Biochemist: The target is a restriction endonuclease from Flavobacteriaceae: MPCSKLSKANNLNDFLSLCNHIKKLPYGRTKNRSDYVSVLKENKGTCSTKHAFLKQVAIENNQDKVLLFIGIYKMNNSNTKGVGDVLQQNNLEYIPEAHTYLKINNTTLDITRSTTSGESFKNVLLVETEILPNDIGDFKIEFHKNYIKQWLLNDNLNHKFEDIWHIRELCIAALST

The starting minibinder is: SLEETLKLIKEKVKIVTPGQIQTLIAKSLFEFKDSPEFDELAQRSFQILVDHYGKSEGEYLMKIALLKFAVLVKNQ

Co-folded model of the target and the binder:
């Protein structure tokens, strides 16, 4: 009930209107990055908090067809402008990056940003798993790190996990410019 | 009890999403983390997933449930 009260949404007949409202909020990290309720308290959010908030509203209104997912995709310069220099400097074609999104009736919905389709990651998706709203915190981090560790072993890459995680942070910083 | 927990998992797997059943299994394992029955709970929960989803999907779902369990242990 907390998320439904904050949204002033009455039911999922207005769900697309709520999605549009959340989509239009500025992209940004909230003070508590895993507390998805903060999306409406701080009027901004990330893929994690925006989509977890919408999923929680769906849960509160018994809308079982709305599912929340984490996907790992190949982040590269083709799908993510600004990371190419960092990747090239480190001899990487891509880094596995985590993204949070919805599926409604098995159709992907990504409302992270107001001005894009937000679905370009689908063509380079490596793995995905259904989650619940509270999984956007420590579970998402561990799922992402676990994937990268296995990727390094399976592809016989010379990088250490810590180096890849640092390079990933450089990629994310380059996007913020 | 073990049998009450397994009865709940077996009933819920039929009606909840994969993410929900994984969370129930992870929390159940967490409740039993210091019990001599832990391994039996894990093995029988795994079998419930395999029986409902098939071997390949059941194995993947159990892998994720165990990761959720590990996060619960880390955060206790």
């Amino acid at each position: 009930m907390p998320c439904s009260k904050l949204s002033k949404a009455n039911n999922l007949n207005d769900f697309l209107s709520l999605c549009n409202h959340i989509k239009k909020l500025p992209y940004g990290r909230t003070k508590n990055r895993s507390d998805y309720v903060s999306v409406l308290k701080e009027n901004k959010g990330t893929c994690s908090t925006k989509h977890a908030f919408l999923k929680q509203v769906a849960i509160e209104n018994n809308q079982d067809k709305v599912l929340l997912f984490i996907g790992i995709y190949k982040m590269n310069n083709s799908n993510t402008k600004g990371v190419g220099d960092v990747l090239q400097q480190n001899n990487l074609e891509y880094i596995p990056e985590a993204h949070t999104y919805l599926k409604i009736n098995n159709t992907t919905l990504d409302i992270t940003r107001s001005t894009t389709s937000g679905e370009s990651f689908k063509n380079v998706l490596l793995v995905e798993t259904e989650i619940l709203p509270n999984d956007i915190g420590d579970f998402k981090i561990e799922f992402h790190k676990n994937y990268i560790k296995q990727w390094l072993l399976n592809d016989n890459l010379n990088h250490k996990f810590e180096d890849i995680w640092h390079i990933r942070e450089l990629c994310i910083a380059a996007l913020s410019t | 009890s073990l049998e009450e927990t397994l009865k709940l998992i077996k009933e819920k797997v039929k009606i909840v999403t994969p993410g929900q059943i994984q969370t129930l299994i992870a929390k159940s394992l967490f409740e039993f983390k210091d019990s001599p029955e832990f391994d039996e709970l894990a093995q029988r929960s795994f079998q419930i997933l395999v029986d409902h989803y098939g071997k390949s999907e059941g194995e993947y779902l159990m892998k994720i449930a165990l990761l959720k369990f590990a996060v619960l242990v880390k955060n206790q």

Structural biologist: All the structures and binding outcomes here are computed predictions, not measurements.

Biochemist: Does the binder variant with Gly19Ser, Tyr60Phe and Leu67Val lose affinity for the target?

Structural biologist: Yes, predicted affinity drops sharply. In the parent sequence, Gly19 in helix 2 makes a backbone hydrogen bond to target Glu130. In helix 4, Leu67 rests against target Phe139, Glu142 and Phe143, while Tyr60 only grazes the surface. This candidate cannot be placed reliably on the target, and no single mutation can be blamed.

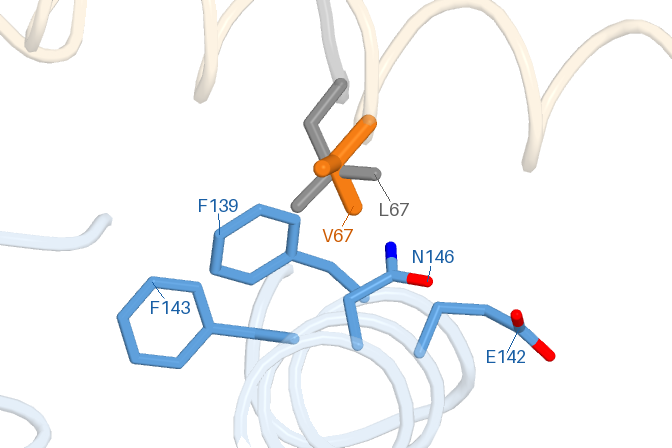
Binder Leu67Val, with the old side chain gray, the new one orange, and target Phe139, Glu142, Phe143 and Asn146 blue. These views use one predicted model apiece and draw its polar contacts as dashes; only those that persist from model to model count as bonds in the text.

Biochemist: If we make Thr17Glu, Lys68Arg and Val71Thr, do we lose affinity?

Structural biologist: Yes, modelled affinity falls steeply, with no dependable binding position. The parent's loop residue Thr17 hydrogen-bonds to target Glu130, Lys68 pairs with target Asp135, and Val71 lies against target Asp138, Phe139 and Glu142. Glutamate may repel Glu130, and threonine may suit the aromatic surface less well.

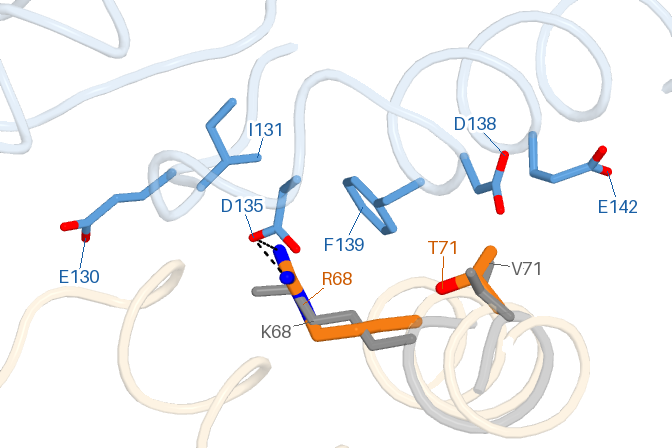
Binder Lys68Arg and Val71Thr, with target Asp135, Asp138, Phe139 and Glu142.

Biochemist: True or false: Tyr60Lys with Leu67Met weakens binding.

Structural biologist: False; predicted binding barely shifts, and the parent stays. Lys60 finds no lasting partner, Met67 keeps only target Phe143 of leucine's contacts, and binder Gln20 leaves target Leu132. The thinner packing doesn't explain why binding holds.

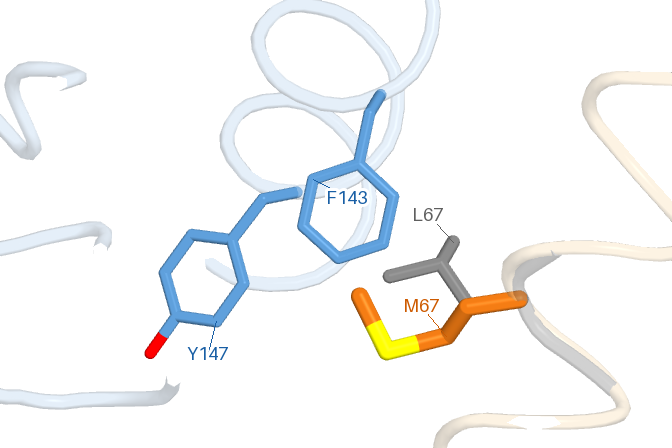
Binder Leu67Met near target Phe143 and Tyr147, with the old binder laid onto the new pose.

Biochemist: Categorise Thr17His with Gly19Lys: affinity-enhancing, affinity-reducing or affinity-neutral.

Structural biologist: Strongly affinity-reducing in the prediction, which yields no trustworthy complex. Both original residues hydrogen-bond to target Glu130, so I suspect that larger side chains obstruct this close approach.

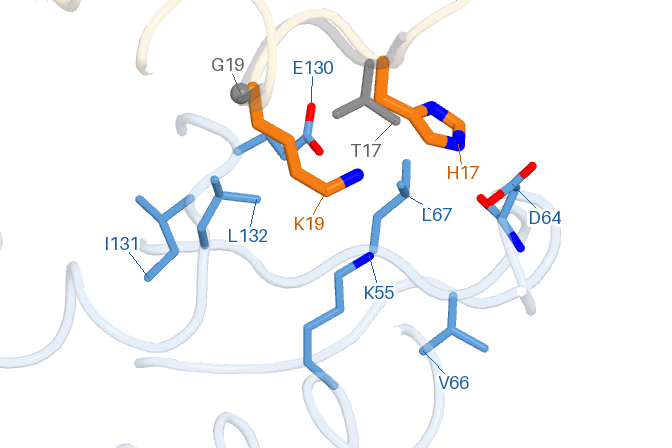
Binder Thr17His and Gly19Lys laid onto the parent's pose, near target Leu67, Glu130 and Leu132.

Biochemist: Does the candidate with Val71Thr and Asn75Ile lose affinity?

Structural biologist: Yes, it is predicted to. In helix 4, Thr71 still meets target Asp138 and Phe139 but loses Glu142. Ile75 touches Asp138 without asparagine's hydrogen bond, and binder Gln20 parts from target Leu132. Placing a hydroxyl against phenylalanine may contribute to the loss.

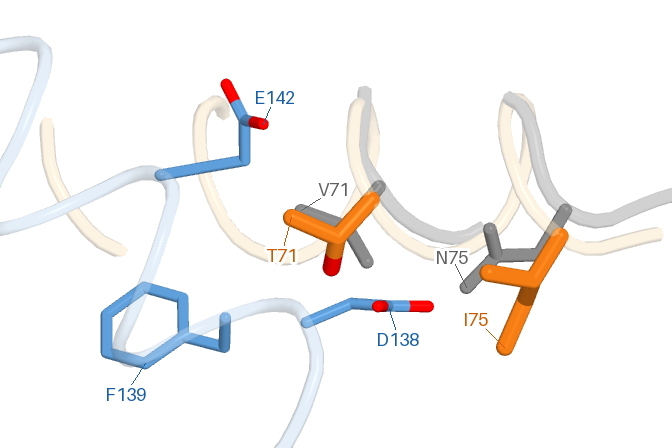
Binder Val71Thr and Asn75Ile, with target Asp138, Phe139 and Glu142.

Biochemist: If we make Ala65Val and Ala70Lys, do we lose affinity?

Structural biologist: No, we gain predicted affinity, and this becomes the parent sequence. Neither helix 4 position touches the target consistently before or after, and binder Gln20 loses its packing with target Leu132. The contacts leave the gain unexplained.

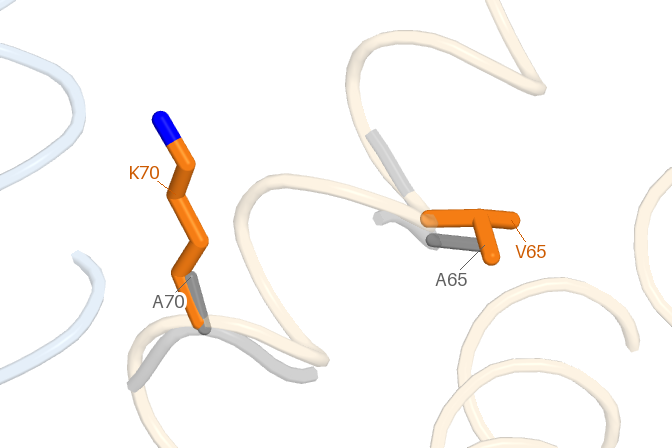
Binder Ala65Val and Ala70Lys, with no target residue close enough to draw.

Biochemist: True or false: Leu67Phe, Val71Phe and Lys74Phe together make a weaker binder.

Structural biologist: False; computed binding is about level, so the parent is kept. Phe67 and Phe71 retain the old contacts, with Phe67 also reaching target Asn146, but Lys74's salt bridge to target Glu142 disappears. The binder shifts, losing contacts at Gly19, Thr23 and Ile64. In exchange, its Tyr60 meets target Val127, and Lys68 hydrogen-bonds to target Thr129 and the Glu130 backbone. Gains and losses may cancel.

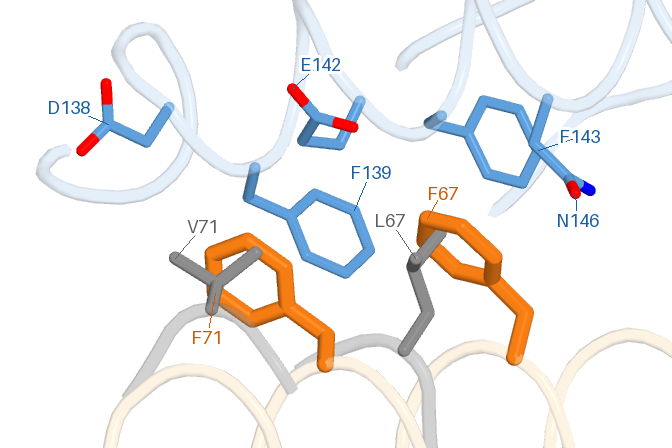
Binder Leu67Phe and Val71Phe, with target Asp138, Phe139, Glu142, Phe143 and Asn146.

Biochemist: How would you categorise Pro18Asn, Gly19Lys and Val71Phe?

Structural biologist: As heavily affinity-reducing, with no reliable complex predicted. The parent's Pro18, in helix 2, brushes target Glu130, to which Gly19 hydrogen-bonds. Phe71 is tolerated in the previous candidate, whereas Gly19Lys again accompanies a collapse. That suggests little room at position 19, without isolating the cause.

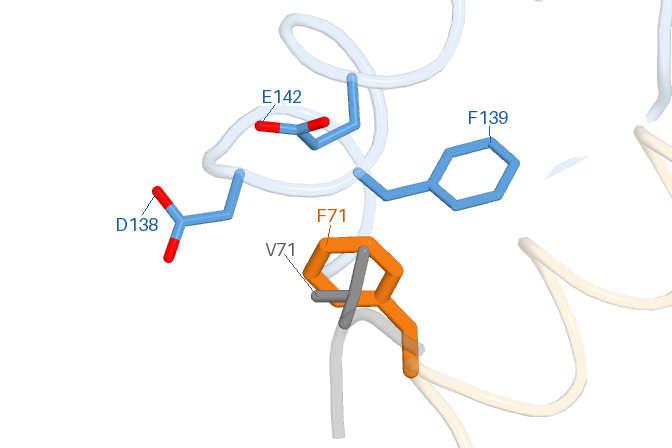
Binder Val71Phe, with target Asp138, Phe139 and Glu142.

Biochemist: Does the Pro18Glu and Leu67Phe variant lose affinity?

Structural biologist: Yes, much of its predicted affinity is lost. Yet Glu18 gains a backbone hydrogen bond to target Glu130, and Phe67 adds target Asn146 to its contacts. Those gains don't explain the result, though an acid beside Glu130, or losing proline's rigidity, might be costly.

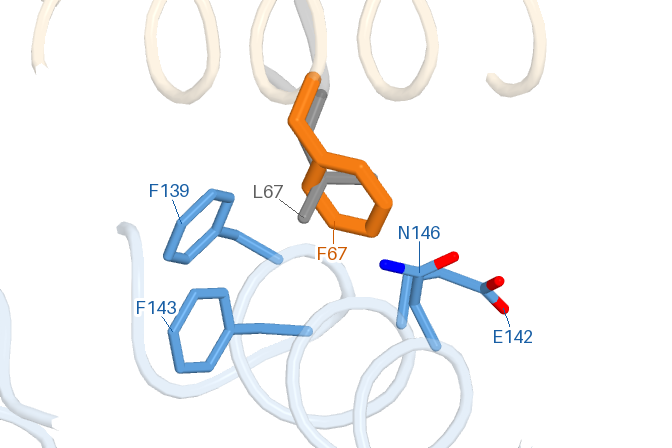
Binder Leu67Phe, with target Phe139, Glu142, Phe143 and Asn146.

Biochemist: If we make Thr17Val and Pro18Arg, does affinity fall?

Structural biologist: Yes, the modelled fall is large. Val17 keeps threonine's contact with the target's own Leu67, and both new residues lie against target Glu130. But valine lacks the hydroxyl to hydrogen-bond with that glutamate, which plausibly matters, although Arg18 may share responsibility.

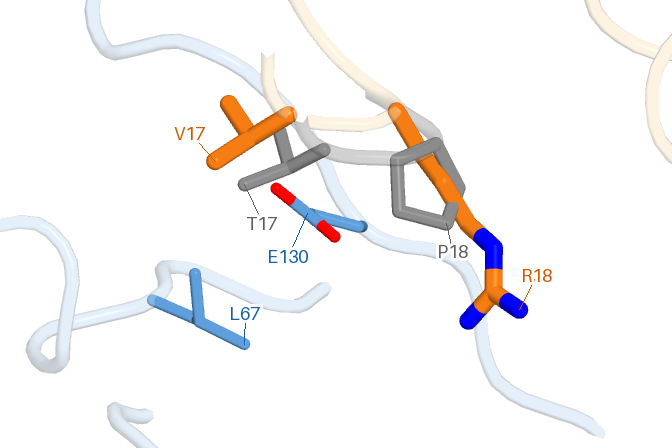
Binder Thr17Val and Pro18Arg, with target Leu67 and Glu130.

Biochemist: True or false: Pro18Gln with Ile64Leu weakens binding.

Structural biologist: False; expected binding hardly moves, and the parent stands. Gln18 gains a backbone hydrogen bond to target Glu130, while Leu64 in helix 4 keeps target Phe143 and trades Phe139 for Thr129. Binder Tyr60 loses a hydrogen bond to the target's Glu128 backbone, and Val71 loses target Glu142. Proline itself seems dispensable at position 18.

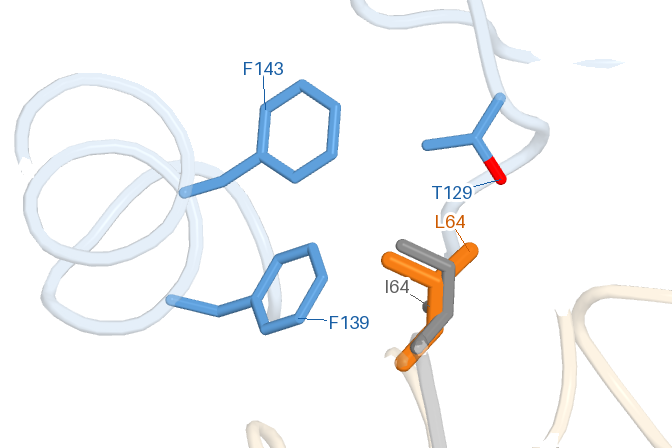
Binder Ile64Leu, with target Thr129, Phe139 and Phe143.

Biochemist: Is Thr17Asn with Gln20Leu enhancing, reducing or neutral?

Structural biologist: Affinity-reducing, by prediction. Leu20 in helix 2 settles against target Leu132, which glutamine only skims. Asn17 keeps contact with target Leu67 but loses the hydrogen bond to Glu130, and the added hydrophobic contact apparently cannot compensate.

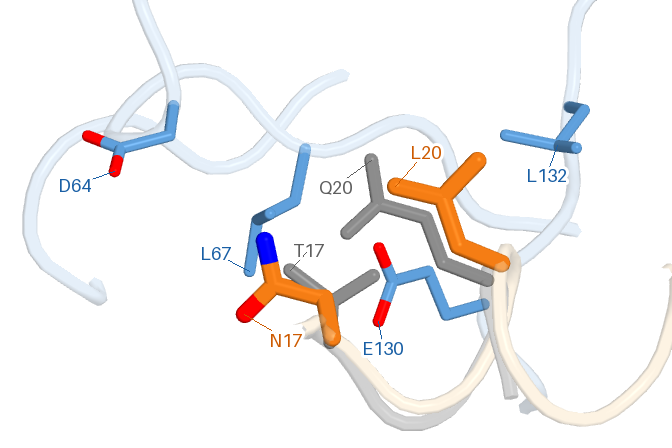
Binder Thr17Asn and Gln20Leu, with target Leu67, Glu130 and Leu132.

Biochemist: Does the candidate with Gln20Glu and Ile64His lose affinity?

Structural biologist: Yes, the predicted loss is severe, and its placement is uncertain. The parent's Ile64 nestles against target Phe139 and Phe143, where polar histidine may fit poorly. Glu20 also replaces a light contact to target Leu132 with a charge that this acidic site may repel.

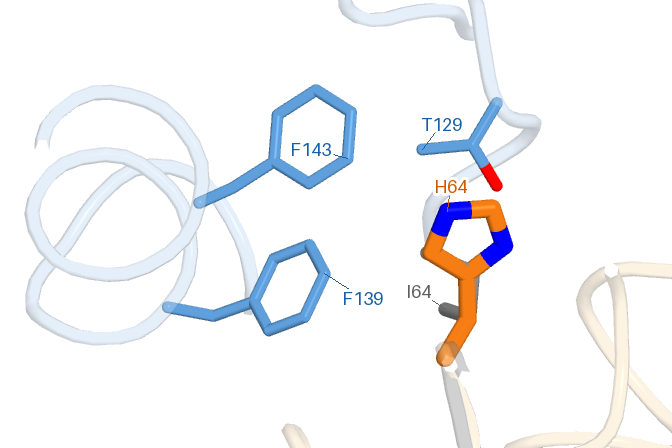
Binder Ile64His laid onto the parent's pose, with target Thr129, Phe139 and Phe143.

Biochemist: If we make Gln22Asn, Leu67Ile and Asn75Asp, do we lose affinity?

Structural biologist: No, computed affinity rises, and all three enter the parent sequence. Ile67 preserves leucine's contacts, Asn22 in helix 2 stays peripheral, and Asp75 swaps a hydrogen bond to target Asp138 for a like charge beside it. Binder Lys70 takes over from Lys74 in the salt bridge to target Glu142, and Thr17 gains packing against target Glu130. These indirect changes may help, but no one mutation earns the credit.

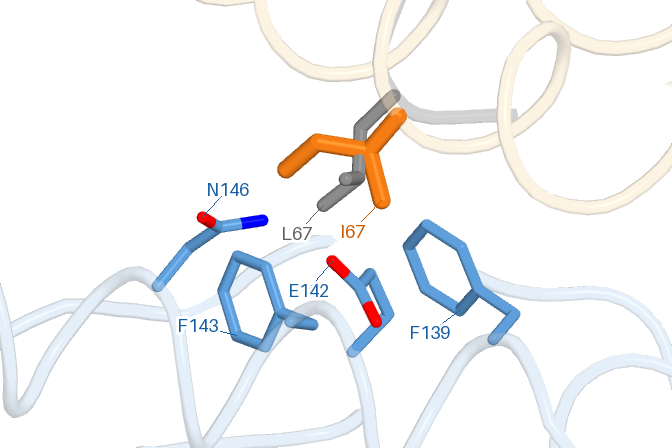
Binder Leu67Ile, with target Phe139, Glu142, Phe143 and Asn146.

Biochemist: True or false: Thr23Glu with Lys74Gln makes a weaker binder.

Structural biologist: False, it is predicted to bind more strongly and becomes the parent. Glu23 in helix 2 keeps threonine's contact with target Leu132, though it brings a negative charge near target Asp135. Gln74, like the lysine it replaces, scarcely reaches target Glu142. Nothing in these contacts accounts for the improvement.

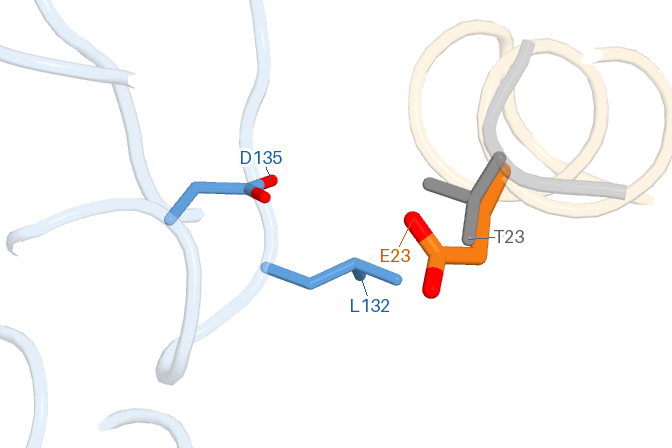
Binder Thr23Glu, with target Leu132 and Asp135.

Biochemist: Categorise Pro18Glu with Glu23Ile: enhancing, reducing or neutral.

Structural biologist: Affinity-reducing, as modelled. Ile23 retains target Leu132 and removes the like charge near Asp135, while Glu18 gains a backbone hydrogen bond to target Glu130. However, binder Tyr60 loses its packing with target Thr129. Both candidates carrying Glu18 decline while the one with Gln18 holds, which hints at repulsion from Glu130.

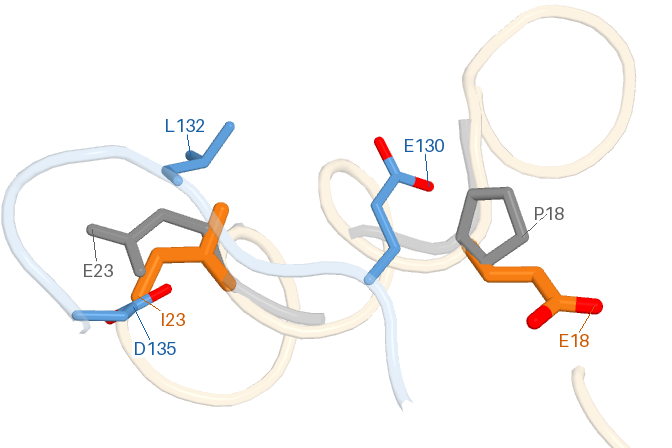
Binder Pro18Glu and Glu23Ile, with target Glu130, Leu132 and Asp135.

Biochemist: Which design is best overall?

Structural biologist: The one combining Gln22Asn, Thr23Glu, Ala65Val, Leu67Ile, Ala70Lys, Lys74Gln and Asn75Asp. It is predicted to bind far better than the starting design, with a confidently modelled interface.

Its sequence is: SLEETLKLIKEKVKIVTPGQINELIAKSLFEFKDSPEFDELAQRSFQILVDHYGKSEGEYLMKIVLIKFKVLVQDQ

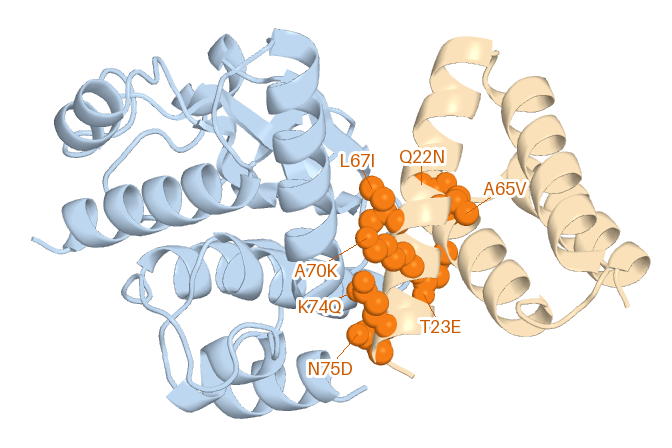
The final complex, with the target pale blue, the binder pale orange, and side chains that differ from the start as orange spheres.

Biochemist: So what does this target want from a binder?

Structural biologist: At target Glu130, the predictions favor a hydrogen-bonding threonine at binder position 17 and glycine at 19. Against the target helix bearing Phe139 and Phe143, they favor hydrophobic side chains at 64, 67 and 71, with some latitude in size. Around that patch, binder Lys68 and Lys70 pair with target Asp135 and Glu142, and Tyr60 hydrogen-bonds to the target's Glu128 backbone, though it appears replaceable.

They argue against replacing binder Thr17 or Gly19, putting glutamate at 18, or making 64 or 71 polar, although each warning rests on combined mutations. Acids are not excluded everywhere, since the best design carries Glu23 and Asp75 beside target aspartates.